Designing an antibody against a cyanobacterial DUF4926 protein

A lysine projects from a helix of the target, a DUF4926 domain-containing protein from Cyanobacteriota, into a cluster of antibody tyrosines and a glutamate. The binder is an Fv with a heavy chain (HC) and a light chain (LC), each numbered sequentially. All structures and binding effects here are computed, not measured.

Target: MIKPELFDLVELLINLPEAKQFVGSQGTIVECFDNGKYEVEFSNEEGETIALCTLSEKEFIVVWQAKTKTWLSVSERL

Starting design: VH: EVQLEQSGAELMKPGASVKISCKATGYSFSNYYIEWIKQRPGHSLEWIGEILISKGLAYYNEKVKGKVTFTADASSNTAYMQLSSLTSEDSAVYYCARDTRVFDYWGQGTTLTVSS VL: DIELTQSPATLSVTPGDSVSLSCRASQSVQSFLHWYQQKSHESPRLLIKYASTLMSGIPSRFSGSGSGTDFTLSINSVETEDFGVYFCQQDNSTPYTFGGGTKLDIK

Co-folded model of the target and the binder:
């Protein structure tokens, strides 16, 4: 598993109906907390924030690493 | 509306194995973690672990390592918990609950009695 | 493991009394602390999430406060339907843990 870091792009593994975000939705990590939770921002096509969700590592996978500017392969994401 | 229906009470002998089911009805059941929780009579609740039905991702409390196995059948919206090598300490009510970052819906509980 | 200590173990009150139930964590759980009610022979019911957010359908006489290690569940003017056991639970980190419970009894 890739350790999530600030500004990484992540993809949901669960539904979050209260935030109108569903499995496959992608967001950006905007804060990393000390307890292994992450604040994830979901945006519309104009870049406007449509949801901010506090998620644990088990609830998403990293799909793009900000520090390396690389997309992760399927095997690296799971 | 979300409902979690668990299988019925079990009376088992020490050393046996048992499989408890938790069937969900409602939308998008497979895209949530299902939590399993143990409650012995007169005791607090103990978290056993969780499974994401759609991916088969299971996480266990280390205290139950080797005792418990989670499985799921996404086509029937059913999660399963198998307990092996039963002892009297496994006698409890077992709950399943839906995790939406909180445990918002709980099954009715399954009573397991292990007696010699 | 994060240990949650609830006090008192039992609280005997008359309907109409106001009460406060304590939950103390062995280390900070920030605001990842939730409260449940369990009546006899029933499954738990979620009352309050994230220390202070009242769940839909829960009467406004229930409230929660605290952060870090010290948390309080308050019931203003207890009603007869409120008797039962109250548990706190943390999901700051795994394993998720519950407090030992506070039994709210009629006096």
């Amino acid at each position: 598993m890739i350790k999530p870091e600030l500004f990484d792009l992540v993809e949901l593994l669960i539904n979050l109906p209260e935030a109108k975000q569903f499995v496959g939705s992608q967001g950006t990590i905007v804060e990393c907390f000390d307890n292994g939770k992450y604040e994830v921002e979901f945006s519309n096509e104009e870049g406007e924030t449509i949801a901010l969700c506090t998620l644990s590592e088990k609830e998403f996978i990293v799909v793009w690493q900000a520090k390396t500017k690389t997309w992760l392969s399927v095997s690296e994401r799971l | 509306e979300v409902q979690l229906e668990q299988s019925g009470a079990e009376l088992m002998k020490p050393g046996a194995s048992v499989k408890i089911s938790c069937k969900a009805t409602g939308y998008s059941f497979s895209n949530y973690y299902i939590e399993w929780i143990k409650q012995r009579p007169g005791h607090s609740l103990e978290w056993i672990g969780e499974i994401l039905i759609s991916k088969g991702l299971a996480y266990y409390n280390e205290k139950v390592k080797g005792k418990v196995t989670f499985t799921a059948d996404a086509s029937s919206n059913t999660a399963y918990m198998q307990l092996s090598s039963l002892t009297s300490e496994d006698s409890a009510v077992y709950y399943c609950a839906r995790d939406t970052r909180v445990f918002d819906y709980w099954g009715q509980g399954t009573t397991l009695t292990v007696s010699s | 493991d994060i240990e949650l200590t609830q006090s008192p173990a039992t609280l005997s009150v008359t309907p109409g009394d106001s009460v406060s139930l304590s939950c103390r964590a062995s280390q900070s759980v920030q605001s990842f602390l939730h409260w449940y009610q369990q009546k006899s022979h029933e499954s738990p019911r979620l009352l309050i999430k994230y220390a202070s957010t009242l769940m839909s359908g829960i009467p406004s006489r229930f409230s929660g406060s605290g952060s870090g290690t010290d948390f309080t569940l308050s019931i203003n003017s207890v009603e007869t339907e409120d008797f039962g056991v109250y548990f706190c639970q943390q999901d700051n980190s795994t394993p998720y843990t519950f407090g030992g419970g506070t039994k709210l009894d009629i006096k």

That lysine is target K58, initially met by HC Y33, HC E50, HC Y59 and LC Y96. The HC also covers the target loop around I14 and N15, while the LC reaches N35 and K37. Below, residues without an HC or LC label belong to the target. Each step mutates the running best and is compared with it.

Problem: Is the HC K55->Y/HC R101->Q variant predicted to hold on to the target more tightly?

Solution: Seemingly yes, and it becomes the running best. In CDR-H2, tyrosine rests against hydrophobic L13, which lysine only grazed. In CDR-H3, glutamine keeps arginine's packing on L16 and hydrogen bond to the T54 backbone, and adds a bond to E59. HC S28 also gains a backbone hydrogen bond to N15. Either mutation could be responsible.

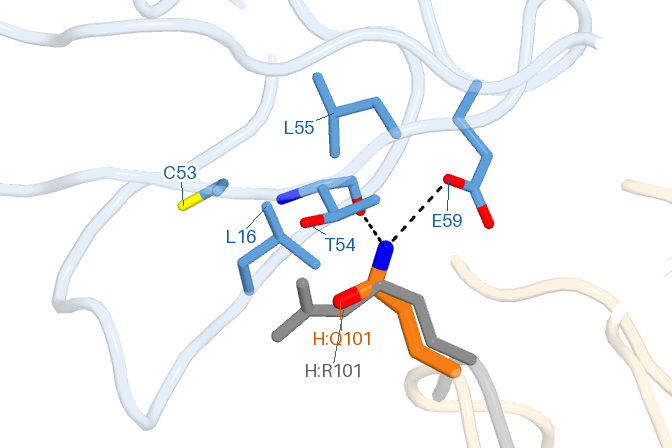
HC R101->Q near target L16, T54 and E59, with the old side chain gray, the new one orange and target residues blue. Dashes in these pictures mark polar contacts in a single prediction; some don't hold up in repeat predictions, and the text doesn't count them.

Problem: Judge the HC S28->N/LC D91->G variant: does predicted binding drop?

Solution: No, it holds steady, and the running best stays. HC N28, in CDR-H1, loses serine's hydrogen bond to N15. LC G91, in CDR-L3, still bonds to K37 through its backbone, which needs no side chain.

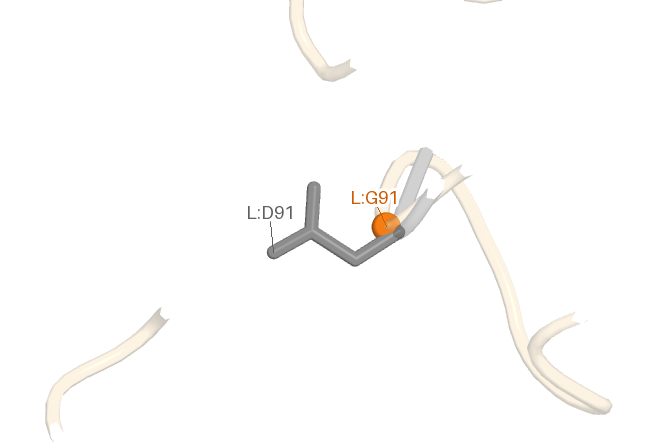
LC D91->G, with no target residue near enough to draw.

Problem: Does the LC S93->R variant lose predicted affinity?

Solution: No, it gains affinity and is carried forward. This CDR-L3 serine had no lasting contact, whereas arginine lies against N35 and hydrogen-bonds to the D34 backbone. A long, positive side chain plausibly suits this acidic loop. The backbone bond from HC S28 to N15 disappears.

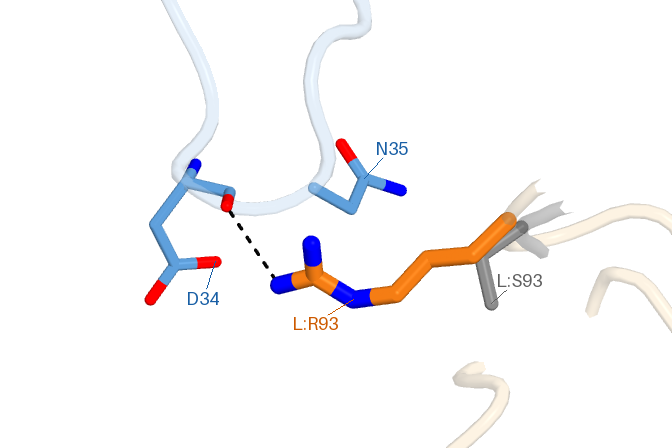
LC S93->R beside target D34 and N35.

Problem: Quick check on HC N31->I: predicted gain, loss, or wash?

Solution: Loss, so it is set aside. Isoleucine keeps this CDR-H1 position's backbone hydrogen bond with N15 and its packing on V23, and also presses against N15. These contacts do not explain the decline.

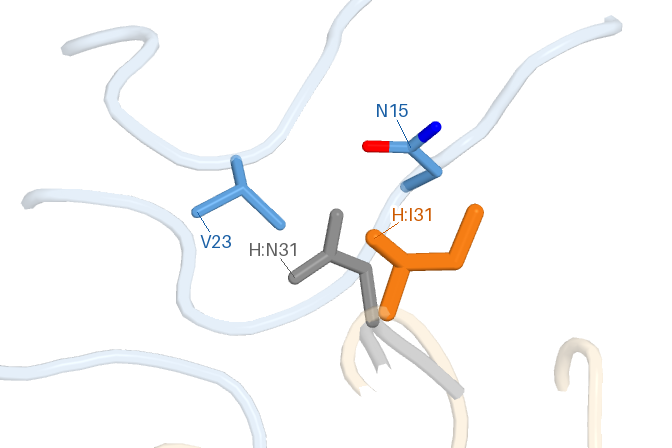
HC N31->I beside target N15 and V23.

Problem: Is HC I53->P expected to increase affinity for the target?

Solution: Yes, a large increase is expected, and proline joins the running best. Neither residue makes a persistent target contact, so the interface offers no direct explanation. Proline restricts the backbone and may hold CDR-H2 in a shape that suits its neighbors HC L52 and HC Y55.

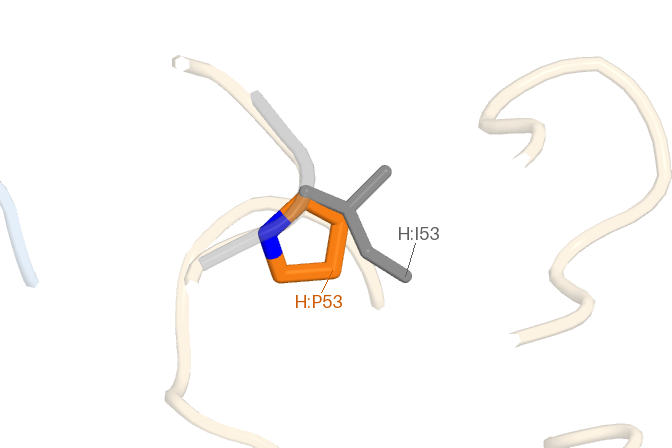
HC I53->P, with no target residue within drawing range.

Problem: If HC Y32->L/HC Y33->N were made, would you predict a stronger or weaker binder?

Solution: Much weaker, and the pair is dropped. In CDR-H1, HC Y32 lay against N15 and P17, while HC Y33 packed on I14 and K58 and hydrogen-bonded to the K58 backbone. The variant cannot be placed reliably on the target. Smaller side chains probably cannot replace these broad rings, though the two effects cannot be separated.

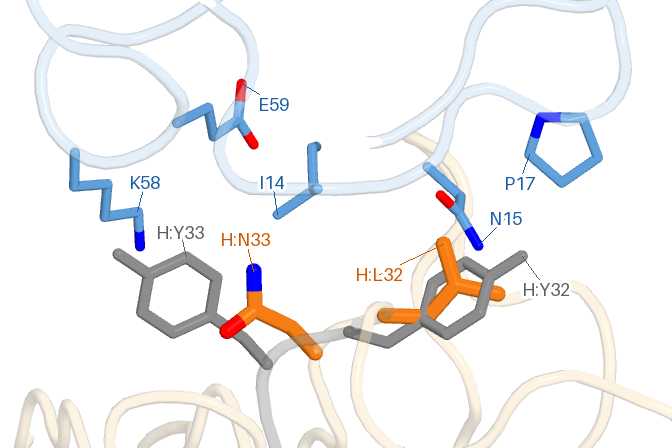
HC Y32->L/HC Y33->N with target I14, N15, P17 and K58.

Problem: Does the HC Y59->W/LC N92->T variant grip the modelled target more tightly?

Solution: Seemingly not; its grip loosens, and neither mutation is kept. Tryptophan in CDR-H2 still packs on K58 and also reaches M1. Threonine in CDR-L3 keeps the hydrogen bond to N35 but loses the packing there, and LC R93 loses its bond to D34. A poorer fit at this loop could be the cause, but so could the bulkier ring.

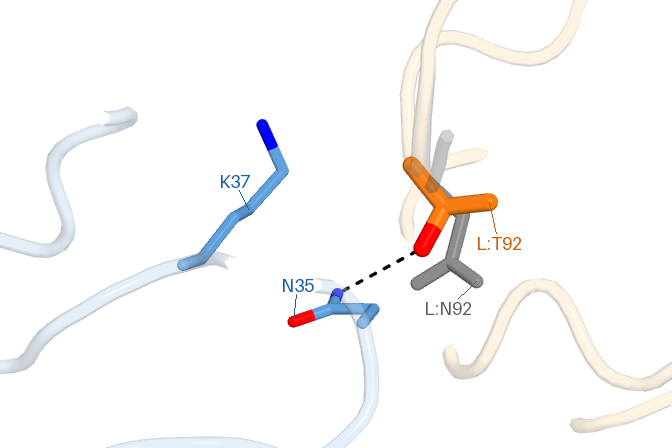
LC N92->T near target N35 and K37.

Problem: Judge the HC L52->F variant: does computed binding drop?

Solution: Yes, it drops sharply, so leucine stays. This CDR-H2 leucine nestles against L13 and I14, and with phenylalanine no trustworthy binding arrangement emerges. Both are hydrophobic, which suggests the rigid ring is the wrong size or shape.

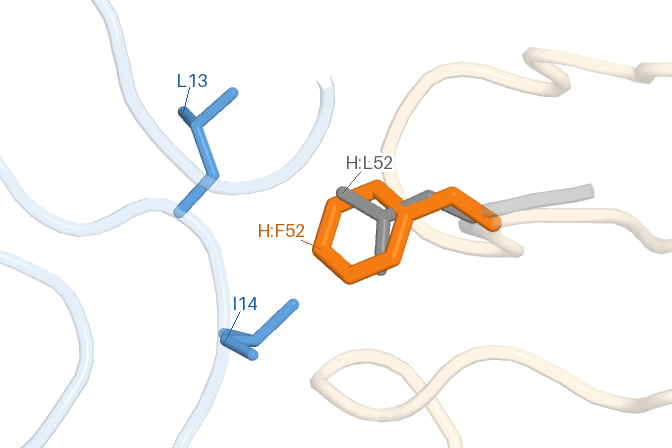
HC L52->F beside target L13 and I14.

Problem: Does the HC S28->A variant lose affinity in the prediction?

Solution: No, affinity is preserved, and the running best is unchanged. Serine now only brushes N15, as does alanine, so its hydroxyl seems to contribute little.

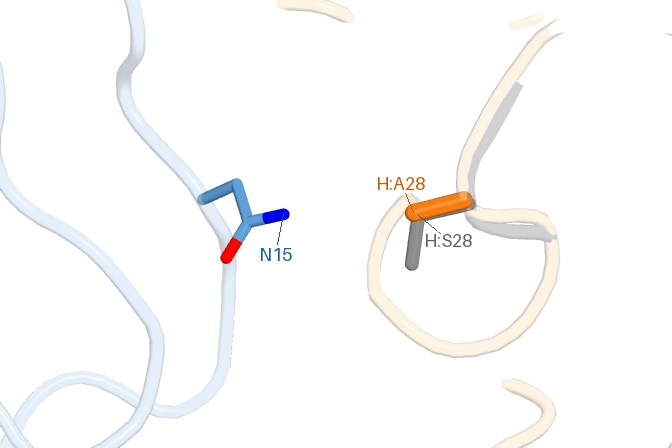
HC S28->A near target N15.

Problem: What is the prediction for HC L52->F/LC R93->Y: gain, loss, or wash?

Solution: A large loss, and both are discarded. The mutations replace the leucine against L13 and I14 and the arginine against D34 and N35, and the binder's placement becomes uncertain. HC L52->F does this much alone, so the step says little about the tyrosine.

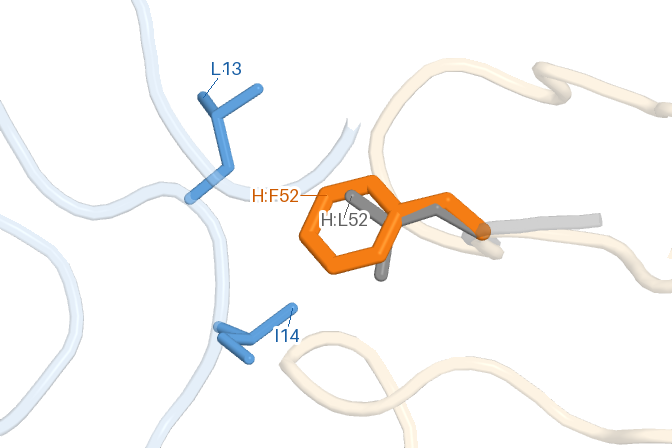
HC L52->F with target L13 and I14.

Problem: Is LC T94->D expected to raise the binder's affinity?

Solution: Yes, an increase is expected, and aspartate enters the running best. This CDR-L3 threonine had no stable contact, but aspartate forms a salt bridge with K58. The lysine already pairs with HC E50 and apparently benefits from more negative charge nearby.

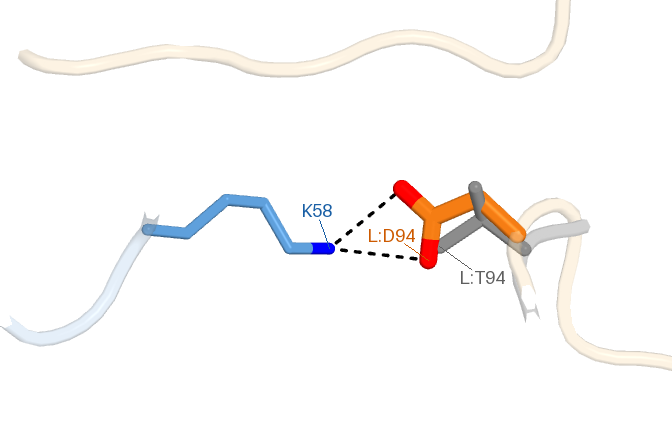
LC T94->D beside target K58.

Problem: With HC S54->R, would you expect a stronger or weaker binder?

Solution: Neither; predicted binding is comparable, and serine remains. This CDR-H2 position trades a glancing contact with L13 for one with V23. Neither hydrophobic residue offers arginine a charged partner.

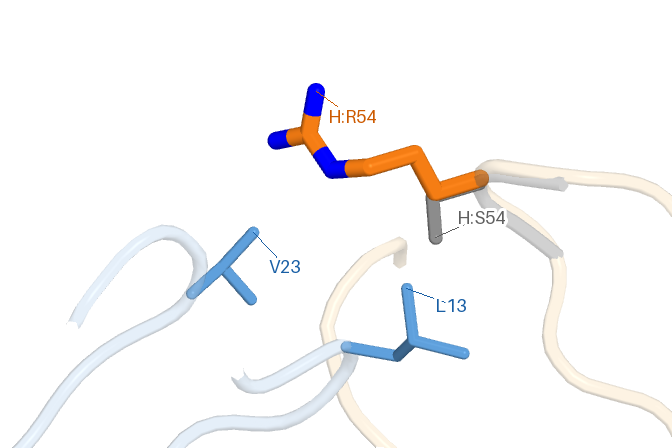
HC S54->R near target L13 and V23.

Problem: Is the HC T100->S variant predicted to hold the target more tightly?

Solution: Seemingly not; its grip stays similar, and threonine is retained. Neither side chain at this CDR-H3 position engages the target consistently, so removing a methyl group probably matters little.

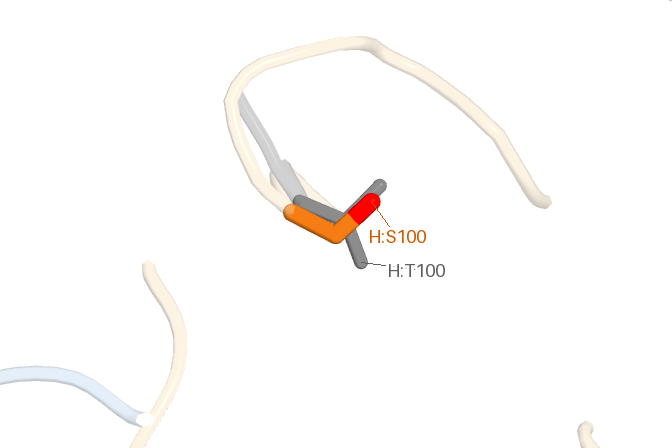
HC T100->S, with no target residue close enough to show.

Problem: Judge the HC Q101->G variant: does modelled binding fall?

Solution: Yes, it falls steeply, so glutamine stays. Glycine gives up the packing on L16 and the hydrogen bonds to E59 and the T54 backbone. It may also loosen CDR-H3. Arginine and glutamine both reach L16 and T54, suggesting a need for a long side chain with a polar tip.

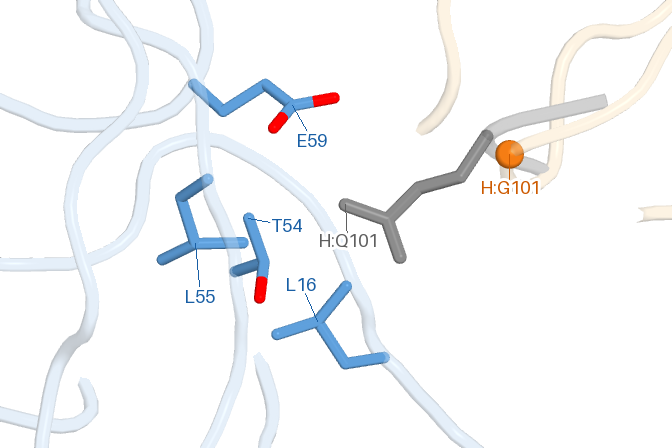
HC Q101->G with target L16, T54, L55 and E59.

Problem: Does the HC S28->D/HC L52->I variant lose computed affinity?

Solution: Yes, affinity is lost, and the pair is left behind. Aspartate gains a hydrogen bond to N15, but HC N31 stops packing there, and isoleucine only skims L13 and I14. Given the phenylalanine result, a need for leucine's shape is plausible, although this step does not isolate it.

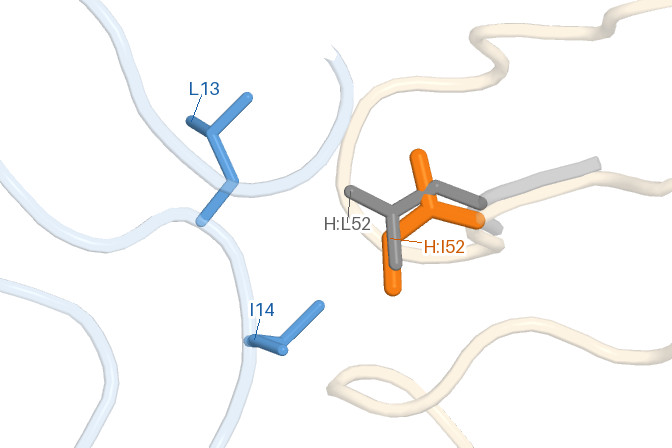
HC L52->I beside target L13 and I14.

Problem: Quick check on LC R93->K: gain, loss, or wash in predicted binding?

Solution: Wash, so arginine stays. Lysine still lies against N35 but lacks the hydrogen bond to the D34 backbone. That bond thus seems dispensable, and the shared length or positive charge may matter more.

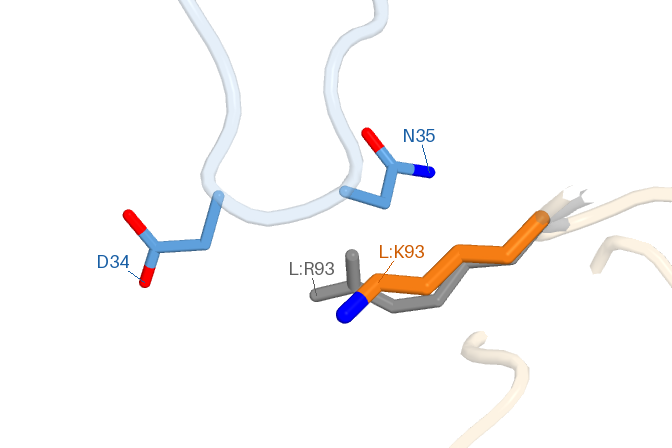
LC R93->K beside target D34 and N35.

The overall best design carries HC I53->P/HC K55->Y/HC R101->Q/LC S93->R/LC T94->D. It is predicted to bind far better than the start, with a confidently modelled interface.

Final design: VH: EVQLEQSGAELMKPGASVKISCKATGYSFSNYYIEWIKQRPGHSLEWIGEILPSYGLAYYNEKVKGKVTFTADASSNTAYMQLSSLTSEDSAVYYCARDTQVFDYWGQGTTLTVSS VL: DIELTQSPATLSVTPGDSVSLSCRASQSVQSFLHWYQQKSHESPRLLIKYASTLMSGIPSRFSGSGSGTDFTLSINSVETEDFGVYFCQQDNRDPYTFGGGTKLDIK

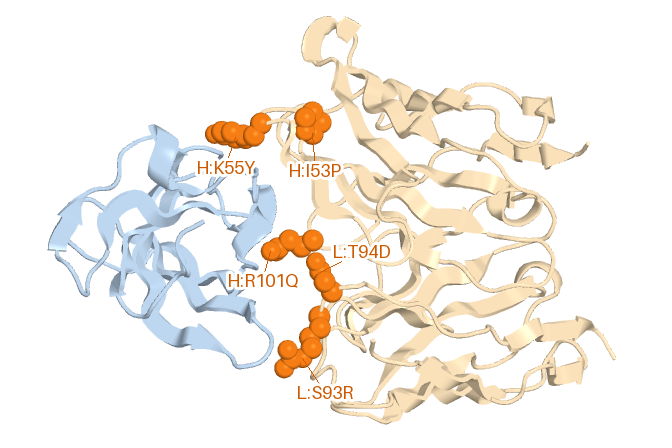
The final complex, with the target pale blue, the binder pale orange and the side chains that differ from the start as orange spheres.

The predictions favor a binder that surrounds K58 with acids and tyrosines: HC E50 and LC D94 for salt bridges, HC Y33 and HC Y59 for packing, and LC Y96 for a hydrogen bond. The hydrophobic L13 and I14 suit leucine at HC 52, with HC Y55 covering L13 and L78 and a proline at HC 53 that may shape the loop.

Elsewhere they favor a long polar residue, such as glutamine, at HC 101 to reach L16, T54 and E59, and arginine or lysine at LC 93 beside N35. HC N31 and HC Y32 cover N15, and LC N92 also holds N35. LC F32 against K37 and T54, and the salt bridge from LC K49 to E18, persist but are untested.

The predictions disfavor phenylalanine at HC 52, glycine at HC 101, isoleucine at HC 31, and shrinking HC Y32 and HC Y33 together. The mutations tried singly at HC 28, HC 54 and HC 100, which have little or no target contact, offer no predicted benefit.